Sequence variants of a minibinder and their predicted interfaces

The target is an NADH:ubiquinone oxidoreductase intermediate-associated protein 30 domain-containing protein from Ignavibacteriota.

Target sequence: MILFFSVFYVMVLNLWSQTDDKLLLNAAVMQSSDAWRIVNDGVMGGLSNSAFELNKAENIVFSGTISLKNNGGFVSLRSPIKNYNLKNYSGFVISIKGDGEKCSISMKETSYFTGLFYTSSFRTEKNKWLTIKIPFENFSLYSYGNEKDSNPNIPLDNIKEISFLLGDKQEGSFKVEIEYIKLY

Starting minibinder sequence: SSDENLIDQDLDQVTDQFKLDLYLALLQGLADAGVPGPTVMWEEVILDEEENRLRIRGKVRKGDTERPARFIMRLDPDIDETPTFDIEFLD

Predicted complex (target, then binder):
């Protein structure tokens, strides 16, 4: 009985893993071992702060204060480091309500620094839920902080980290609500 | 930084994603060199594309001390390798 149950349980878990590869971030992910981590400019001596909480609608409320002091001015959420195979998808879709701030999504091929990443930016609208599609063809390759290729060949089967960053030389309180980030 | 093969990185124009990623790498390099938990304030970042090197001049602050330093980060174009790191304090 126990051995039979263990075999069935392992098989069921494998099926669940195969059906969830489209979802990248939502409230349940933030309460799991796949939670995204906050990384702010504090690591470089910046004074920005952020936190997340879940509201009654079970959305992620990412909020805090952005400071430009000490070469700062940004806050971010970073995905777990793992192999993301995005080859069969067209882009990211994000359900978000913000305060009109500029945000970006980035992809990296490695967990370590290479100076290379792919990014695309979008804006929220204050107090309005948007469903924003960001096709992979809208991503640019950046090399050492500068745009190198506005239409790169992205290695979509070899992405190791995805990040959400908020910062555009703006100071003050911010608040964004995220229902989900998914692939489409 | 006077060599025509060197590319000065304008810290006001580079993306915040680059700044964050670079700072995380510098903090790890300093920790590996026995200086964990400092604040790094950079003043100049120069890319040497021919040698795949990033040359950084700045200051390392830890507690009440602040020391000028030069960092050389050697980047391997093979994405499977962690960059190597040299630190020279200039005081």
């Amino acid at each position: 009985m126990i051995l039979f149950f263990s075999v069935f349980y392992v098989m069921v878990l494998n099926l669940w893993s195969q059906t969830d590869d489209k979802l990248l971030l939502n409230a349940a992910v933030m309460q799991s071992s796949d939670a995204w981590r906050i990384v702010n400019d504090g690591v470089m001596g910046g004074l920005s702060n952020s936190a997340f909480e879940l509201n009654k609608a079970e959305n992620i409320v990412f909020s805090g204060t952005i400071s430009l002091k000490n070469n700062g001015g940004f806050v971010s959420l970073r995905s777990p480091i793992k192999n993301y195979n995005l080859k069969n998808y067209s882009g990211f879709v994000i359900s978000i309500k913000g305060d009109g701030e500029k945000c970006s999504i980035s992809m990296k091929e490695t967990s370590y620094f290479t100076g290379l990443f792919y990014t695309s930016s979008f804006r929220t609208e204050k107090n309005k839920w948007l469903t924003i599609k960001i096709p992979f063809e809208n991503f640019s390759l950046y090399s050492y902080g500068n745009e190198k290729d506005s239409n790169p060949n992205i290695p979509l089967d070899n992405i190791k980290e995805i990040s959400f960053l908020l910062g555009d030389k703006q100071e003050g309180s911010f608040k964004v609500e995220i229902e989900y980030i998914k692939l489409y | 930084s006077s060599d025509e093969n060197l590319i000065d990185q304008d810290l006001d124009q580079v993306t915040d994603q680059f700044k964050l990623d670079l700072y995380l790498a510098l903090l790890q390099g300093l920790a590996d060199a026995g200086v964990p938990g400092p604040t790094v304030m950079w003043e100049e970042v120069i890319l040497d594309e021919e040698e795949n090197r990033l040359r950084i001049r700045g200051k390392v602050r830890k507690g009440d001390t602040e020391r000028p330093a030069r960092f050389i980060m050697r980047l391997d174009p093979d994405i499977d390798e962690t960059p190597t790191f040299d630190i020279e304090f200039l005081d």

All structures and changes in binding reported here are predictions rather than measurements.

Round 1. The edits p.Asp16Gly/p.Phe18Asp alter helix 1 of the starting binder, where Asp16 lies against target Phe74 and Leu165, and Phe18 sits among target Phe113, Phe117, Tyr144 and Gly145. The pair is predicted to be severely damaging and is dropped. No reliable bound arrangement emerges. Glycine may loosen the helix, and aspartate probably suits the aromatic patch poorly, but their effects cannot be separated.

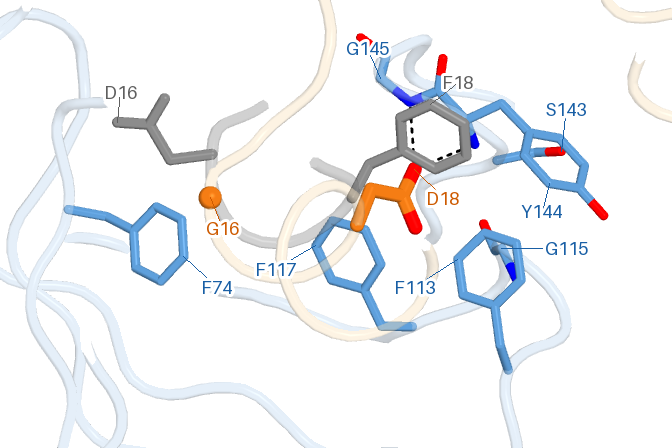
The p.Asp16Gly/p.Phe18Asp sites with target Phe74, Phe113, Phe117 and Tyr144, showing old side chains in gray, new ones in orange and target residues in blue. These views use one predicted model apiece and draw its polar contacts as dashes; the text counts only contacts that most of the models share.

Round 2. The single edit p.Phe18Glu replaces the ring that meets target Phe113, Phe117, Tyr144 and Gly145. Predicted affinity decreases sharply, and Phe18 stays. The binder cannot be placed with confidence even with its Asp16 intact, probably because burying a carboxylate is costly and replaces none of the aromatic packing.

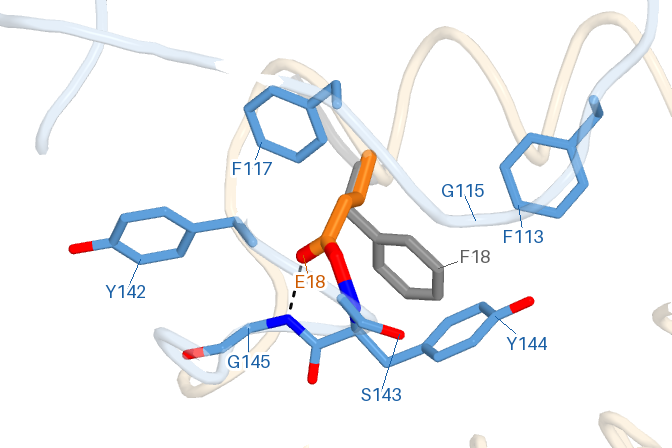
The p.Phe18Glu site with target Phe113, Phe117 and Tyr144.

Round 3. The edit p.Asp12Glu lengthens a loop residue that grazes target Lys169. Computed binding is essentially unchanged, and the edit is not kept. Glu12 makes a backbone hydrogen bond to that lysine, and binder Leu24 meets target Arg78, while binder Gln9 loses its hydrogen bond to target Asn146. These shifts appear to have little net value.

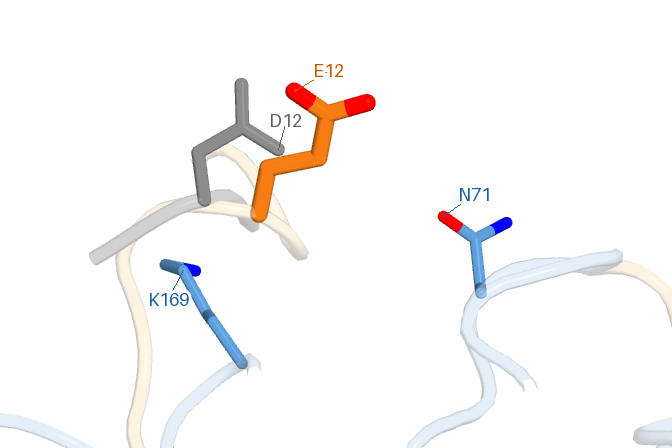
The p.Asp12Glu site with target Asn71 and Lys169.

Round 4. In p.Asp16Lys/p.Phe18Glu, the helix residue against target Phe74 and Leu165 reverses charge, and the ring in the target's aromatic patch becomes an acid. The variant comes out far behind in the prediction and is discarded. It has no dependable binding geometry. Glu18 alone is enough to cause this, so the effect of Lys16 is unknown.

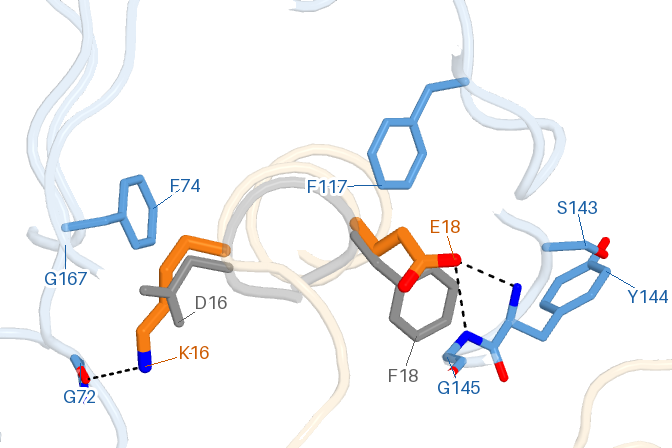
The p.Asp16Lys/p.Phe18Glu sites with target Phe74, Phe117 and Tyr144.

Round 5. The edit p.Leu20Met changes a helix 1 residue resting on target Val39, Phe74 and Arg78. It is predicted to be tolerated, and the starting design remains the current lead. Met20 keeps these partners and adds target Asn40, while binder Gln17 loses its hydrogen bond to target Ser163. A flexible hydrophobic chain of similar size seems to serve about equally well.

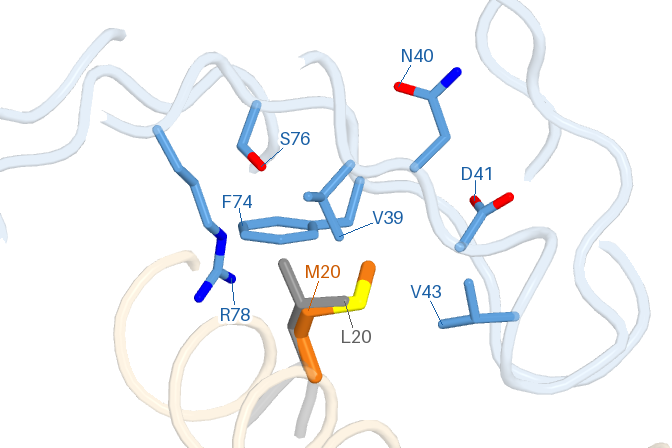
The p.Leu20Met site with target Val39, Asn40, Phe74 and Arg78.

Round 6. The edit p.Thr82Pro falls in a binder loop, where threonine only brushes target Tyr112. Predicted affinity increases greatly, and the variant becomes the current lead. Pro82 packs against the tyrosine. Proline rings sit well on aromatic faces, and the restricted backbone may also hold this loop in its binding shape.

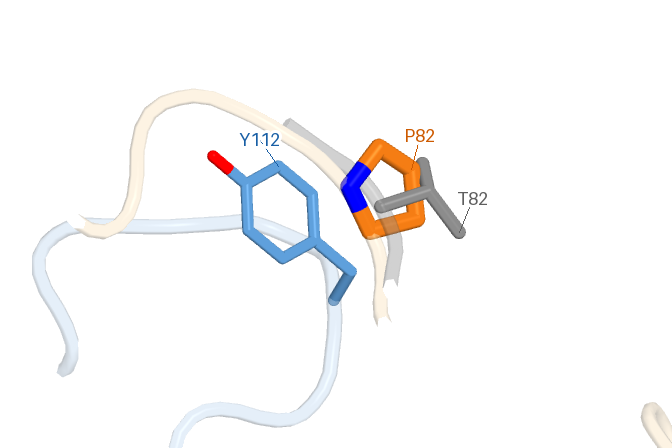
The p.Thr82Pro site with target Tyr112.

Round 7. On strand 3, p.Leu54Phe enlarges a side chain touching target Phe113 and Tyr144. The variant is level with the current lead in the prediction and is not adopted. Phe54 meets the same rings, while binder Leu75 loses contact with target Thr114. Leucine apparently supplies enough hydrophobic surface already.

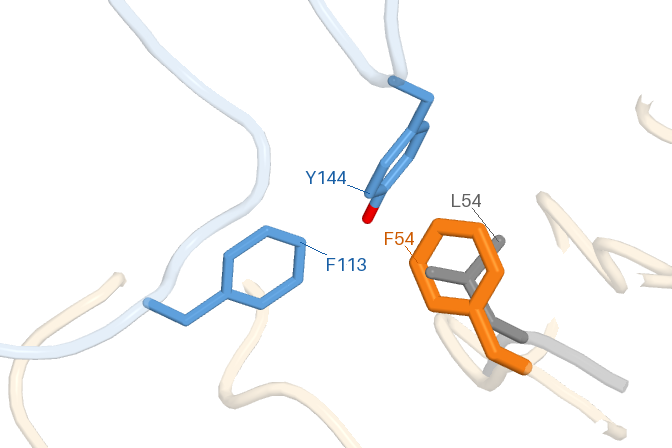
The p.Leu54Phe site with target Phe113 and Tyr144.

Round 8. The edit p.Pro83Leu replaces the other loop proline lying on target Tyr112. It is expected to hurt binding badly, and Pro83 is retained. Leu83 meets target Phe113 instead, which binder Leu75 no longer touches. Binder Thr15 loses target Tyr142 and Gly145, although binder Leu11 and Gln13 reach target Lys169 and Lys102, respectively. Such scattered changes suggest that Pro83 helps seat the whole binder.

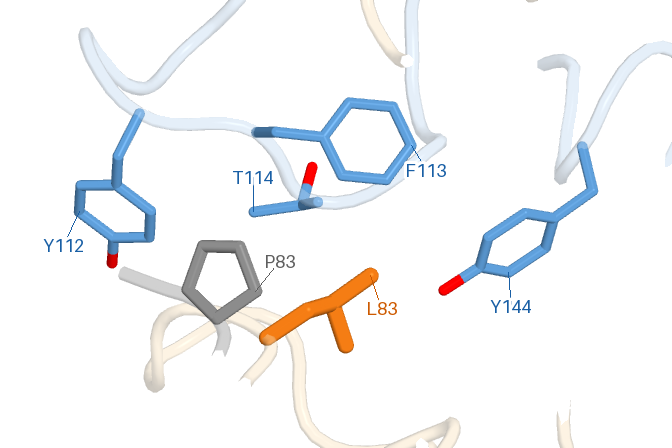
The p.Pro83Leu site with target Tyr112 and Phe113.

Round 9. The edits p.Gln17Thr/p.Leu22Met both lie in helix 1. Gln17 touches target Ser106 and Phe117 and hydrogen-bonds to target Ser163, while Leu22 contacts target Phe113. Computed binding hardly moves, and neither edit is kept. Met22 preserves its contact, but the shorter Thr17 retains only target Phe117. Binder Thr15 and Asp16 also lose contacts, perhaps offset by binder Val14 settling against target Phe117 and Tyr142.

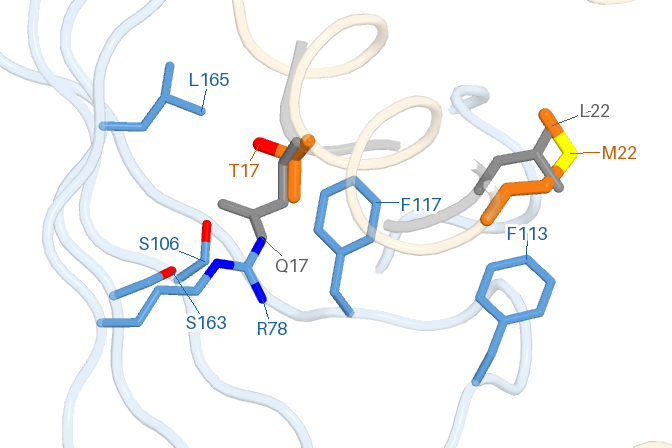
The p.Gln17Thr/p.Leu22Met sites with target Ser106, Phe113, Phe117 and Ser163.

Round 10. The pair p.Val14Thr/p.Leu54Tyr alters a loop residue against target Gly145 and the strand residue against target Phe113 and Tyr144. It is predicted to be tolerated, without displacing the current lead. Tyr54 keeps both partners, Thr14 only skims the glycine, and binder Thr15 loses its backbone hydrogen bond there. Binder position 54 again seems to accept a ring without evident benefit.

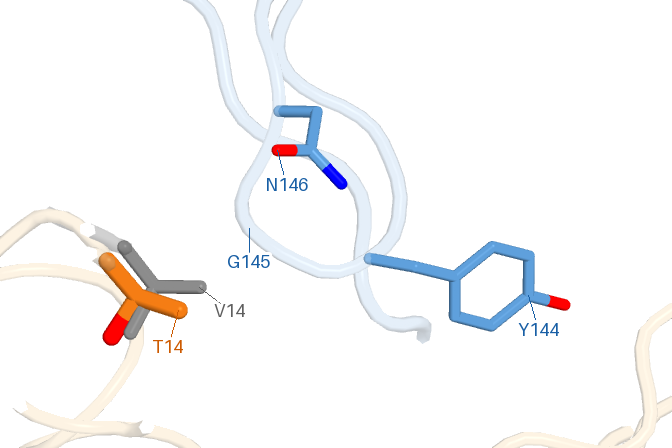
The p.Val14Thr site with target Tyr144, Gly145 and Asn146.

Round 11. The edit p.Gln9Ile replaces a loop residue that hydrogen-bonds to target Asn146. Computed binding goes up, and Ile9 joins Pro82 in the current lead. The isoleucine gives up the bond and lightly touches target Tyr144. An exposed hydrogen bond may be worth little in competition with water, but so slight a new contact does not fully explain the gain.

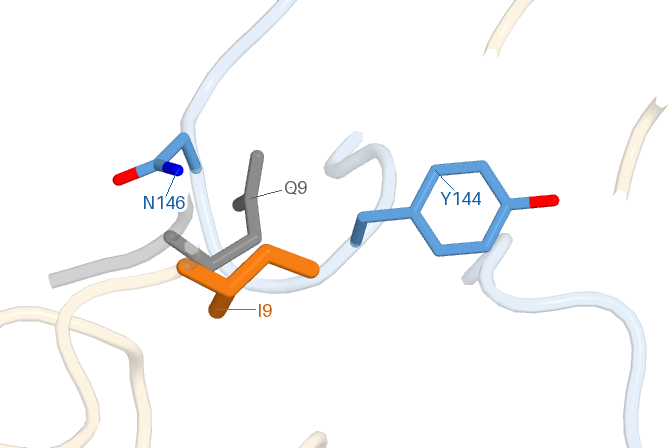
The p.Gln9Ile site with target Tyr144 and Asn146.

Round 12. In the same loop, p.Leu11Thr changes a residue in marginal contact with target Asn71. Predicted affinity stays about the same, and Leu11 remains. Thr11 has no persistent target partner, suggesting that this position contributes little.

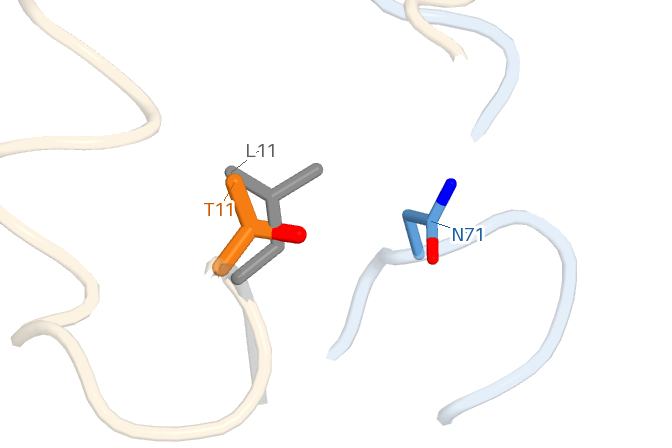
The p.Leu11Thr site with target Asn71.

Round 13. On strand 2, p.Trp42Leu removes a bulky ring that just reaches target Met44 and Asn71. The edit is neutral in the prediction and is set aside. Leu42 makes no lasting target contact, and binder Leu75 parts from target Thr114. The tryptophan's glancing contacts appear dispensable.

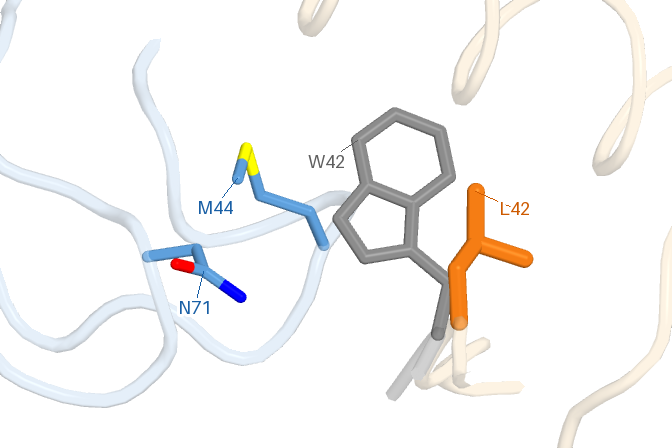
The p.Trp42Leu site with target Met44 and Asn71.

Round 14. The edit p.Pro82Met exchanges the loop proline on target Tyr112 for a flexible chain. Predicted affinity decreases, so Pro82 stays. Met82 still lies against the tyrosine, and binder Tyr23 and Ile79 gain contacts with target Val43 and Thr110, respectively, while binder Leu75 loses target Thr114. Proline's advantage therefore probably comes from shape or rigidity beyond simple contact.

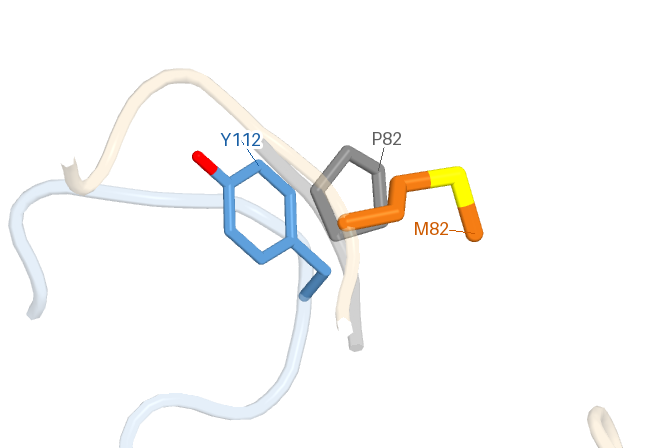
The p.Pro82Met site with target Tyr112.

Round 15. The edits p.Thr15Ala/p.Trp42Pro combine a loop and a strand position. Thr15 rests on target Tyr142 and shares a backbone hydrogen bond with target Gly145, while Trp42 grazes target Met44 and Asn71. The pair is predicted to be advantageous, and both edits enter the current lead. Ala15 keeps both interactions, which evidently need no hydroxyl. Pro42 has no stable target contact, and binder Leu75 loses target Thr114. The contacts do not explain the gain, and neither edit can be credited alone.

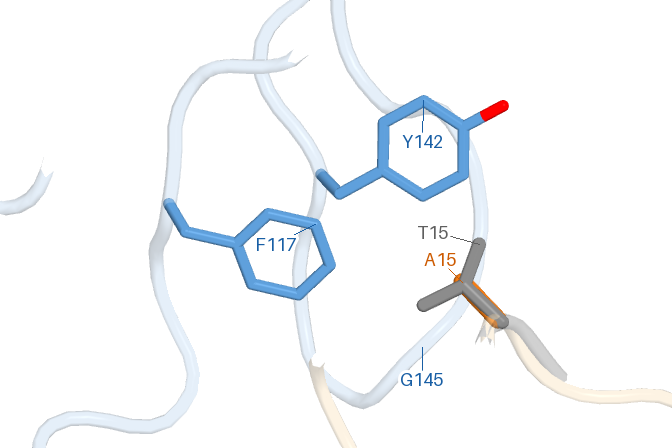
The p.Thr15Ala site with target Phe117, Tyr142 and Gly145.

Round 16. The edit p.Leu20Tyr puts a ring where the helix leucine now touches target Val39 and Phe74. Computed binding goes down, and the edit is dropped. Tyr20 adds target Val43 and Arg78, and binder Ala15 and Asp16 find new partners. However, binder Asp16 loses target Leu165, and binder Gln17 loses target Ser106 and Ser163. Since methionine is tolerated here, the rigid, bulkier ring may be shifting the helix.

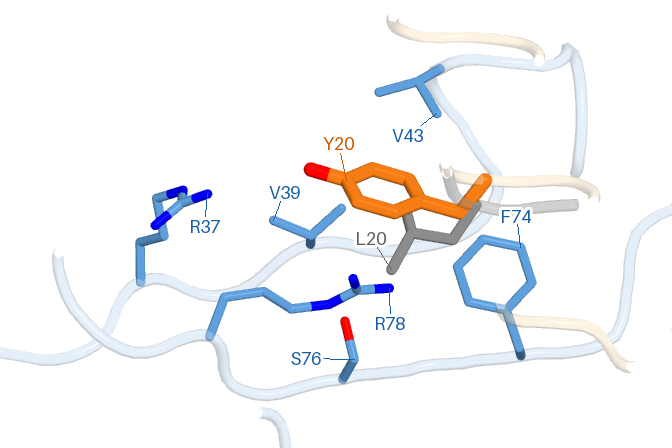
The p.Leu20Tyr site with target Val39, Val43, Phe74 and Arg78.

Round 17. On strand 2, p.Val40Ile extends a residue at the fringe of target Val43, Met44 and Gly45. It is expected neither to help nor to hurt, and is not carried forward. Ile40 only brushes the first two, while binder Leu75 gains target Thr114. One extra carbon probably adds too little packing to matter.

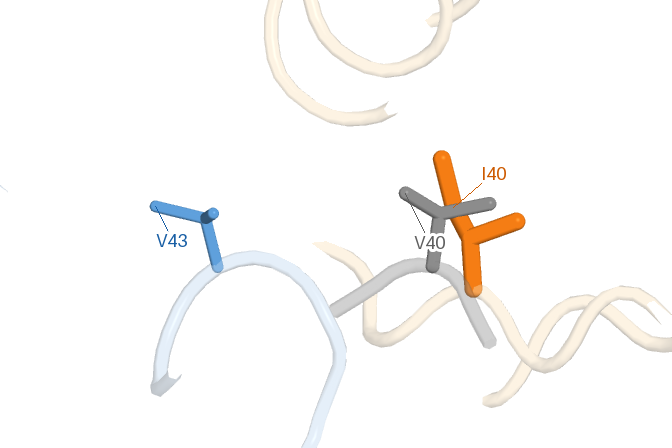
The p.Val40Ile site with target Val43.

Round 18. The pair p.Ala25Met/p.Thr39Ser enlarges a helix 1 residue against target Phe113 and trims a strand 2 residue against target Met44. It comes out behind in the prediction, leaving the current lead in place. Met25 keeps its partner, but Ser39 does not. Binder Phe18 gains target Gly115, while binder Asp80 loses its backbone hydrogen bond to target Tyr112. Crowding by methionine, loss of the threonine methyl group, or both could be responsible.

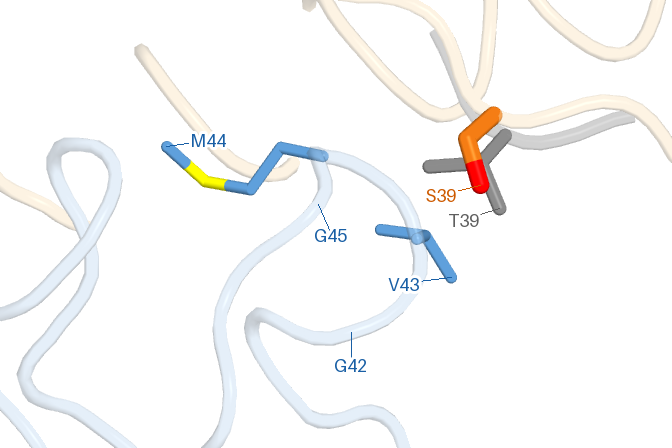
The p.Thr39Ser site with target Val43, Met44 and Gly45.

The best design overall is that of round 15, which carries p.Gln9Ile/p.Thr15Ala/p.Trp42Pro/p.Thr82Pro. It comes out far ahead of the start in the prediction, and its interface is modelled with confidence.

Final sequence: SSDENLIDIDLDQVADQFKLDLYLALLQGLADAGVPGPTVMPEEVILDEEENRLRIRGKVRKGDTERPARFIMRLDPDIDEPPTFDIEFLD

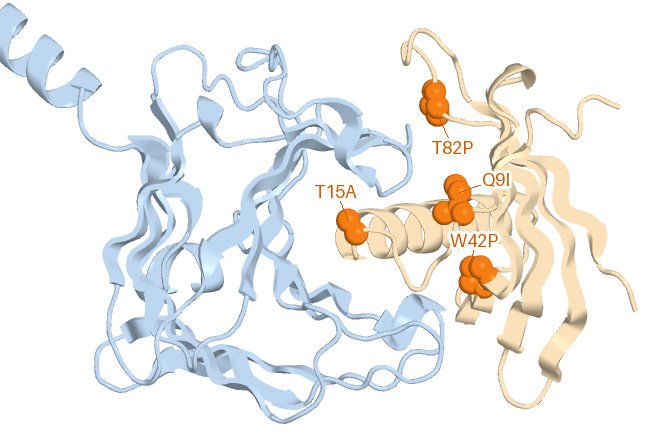
The final complex, with the target in pale blue, the binder in pale orange and side chains that differ from the start as orange spheres.

The predictions favor a binder whose helix 1 places Phe18 among target Phe113, Phe117 and Tyr144, supported by leucine or an aromatic residue at binder position 54. Leucine or methionine suits binder position 20, against target Val39 and Phe74. Polar contacts accompany this packing, including a salt bridge from binder Asp21 to target Lys108, which no round tests, and an apparently dispensable hydrogen bond from binder Gln17 to target Ser163. In the binder's loops, the predictions favor prolines at 82 and 83 against target Tyr112 and isoleucine at 9 near target Tyr144. Binder Ala15, bonded through its backbone to target Gly145, is favored in combination with Pro42.

The predictions disfavor an acid at binder position 18, flexible replacements for the loop prolines, tyrosine at 20, and Met25 combined with Ser39. Added contacts alone are a poor guide, since several variants gain them and still lose predicted affinity.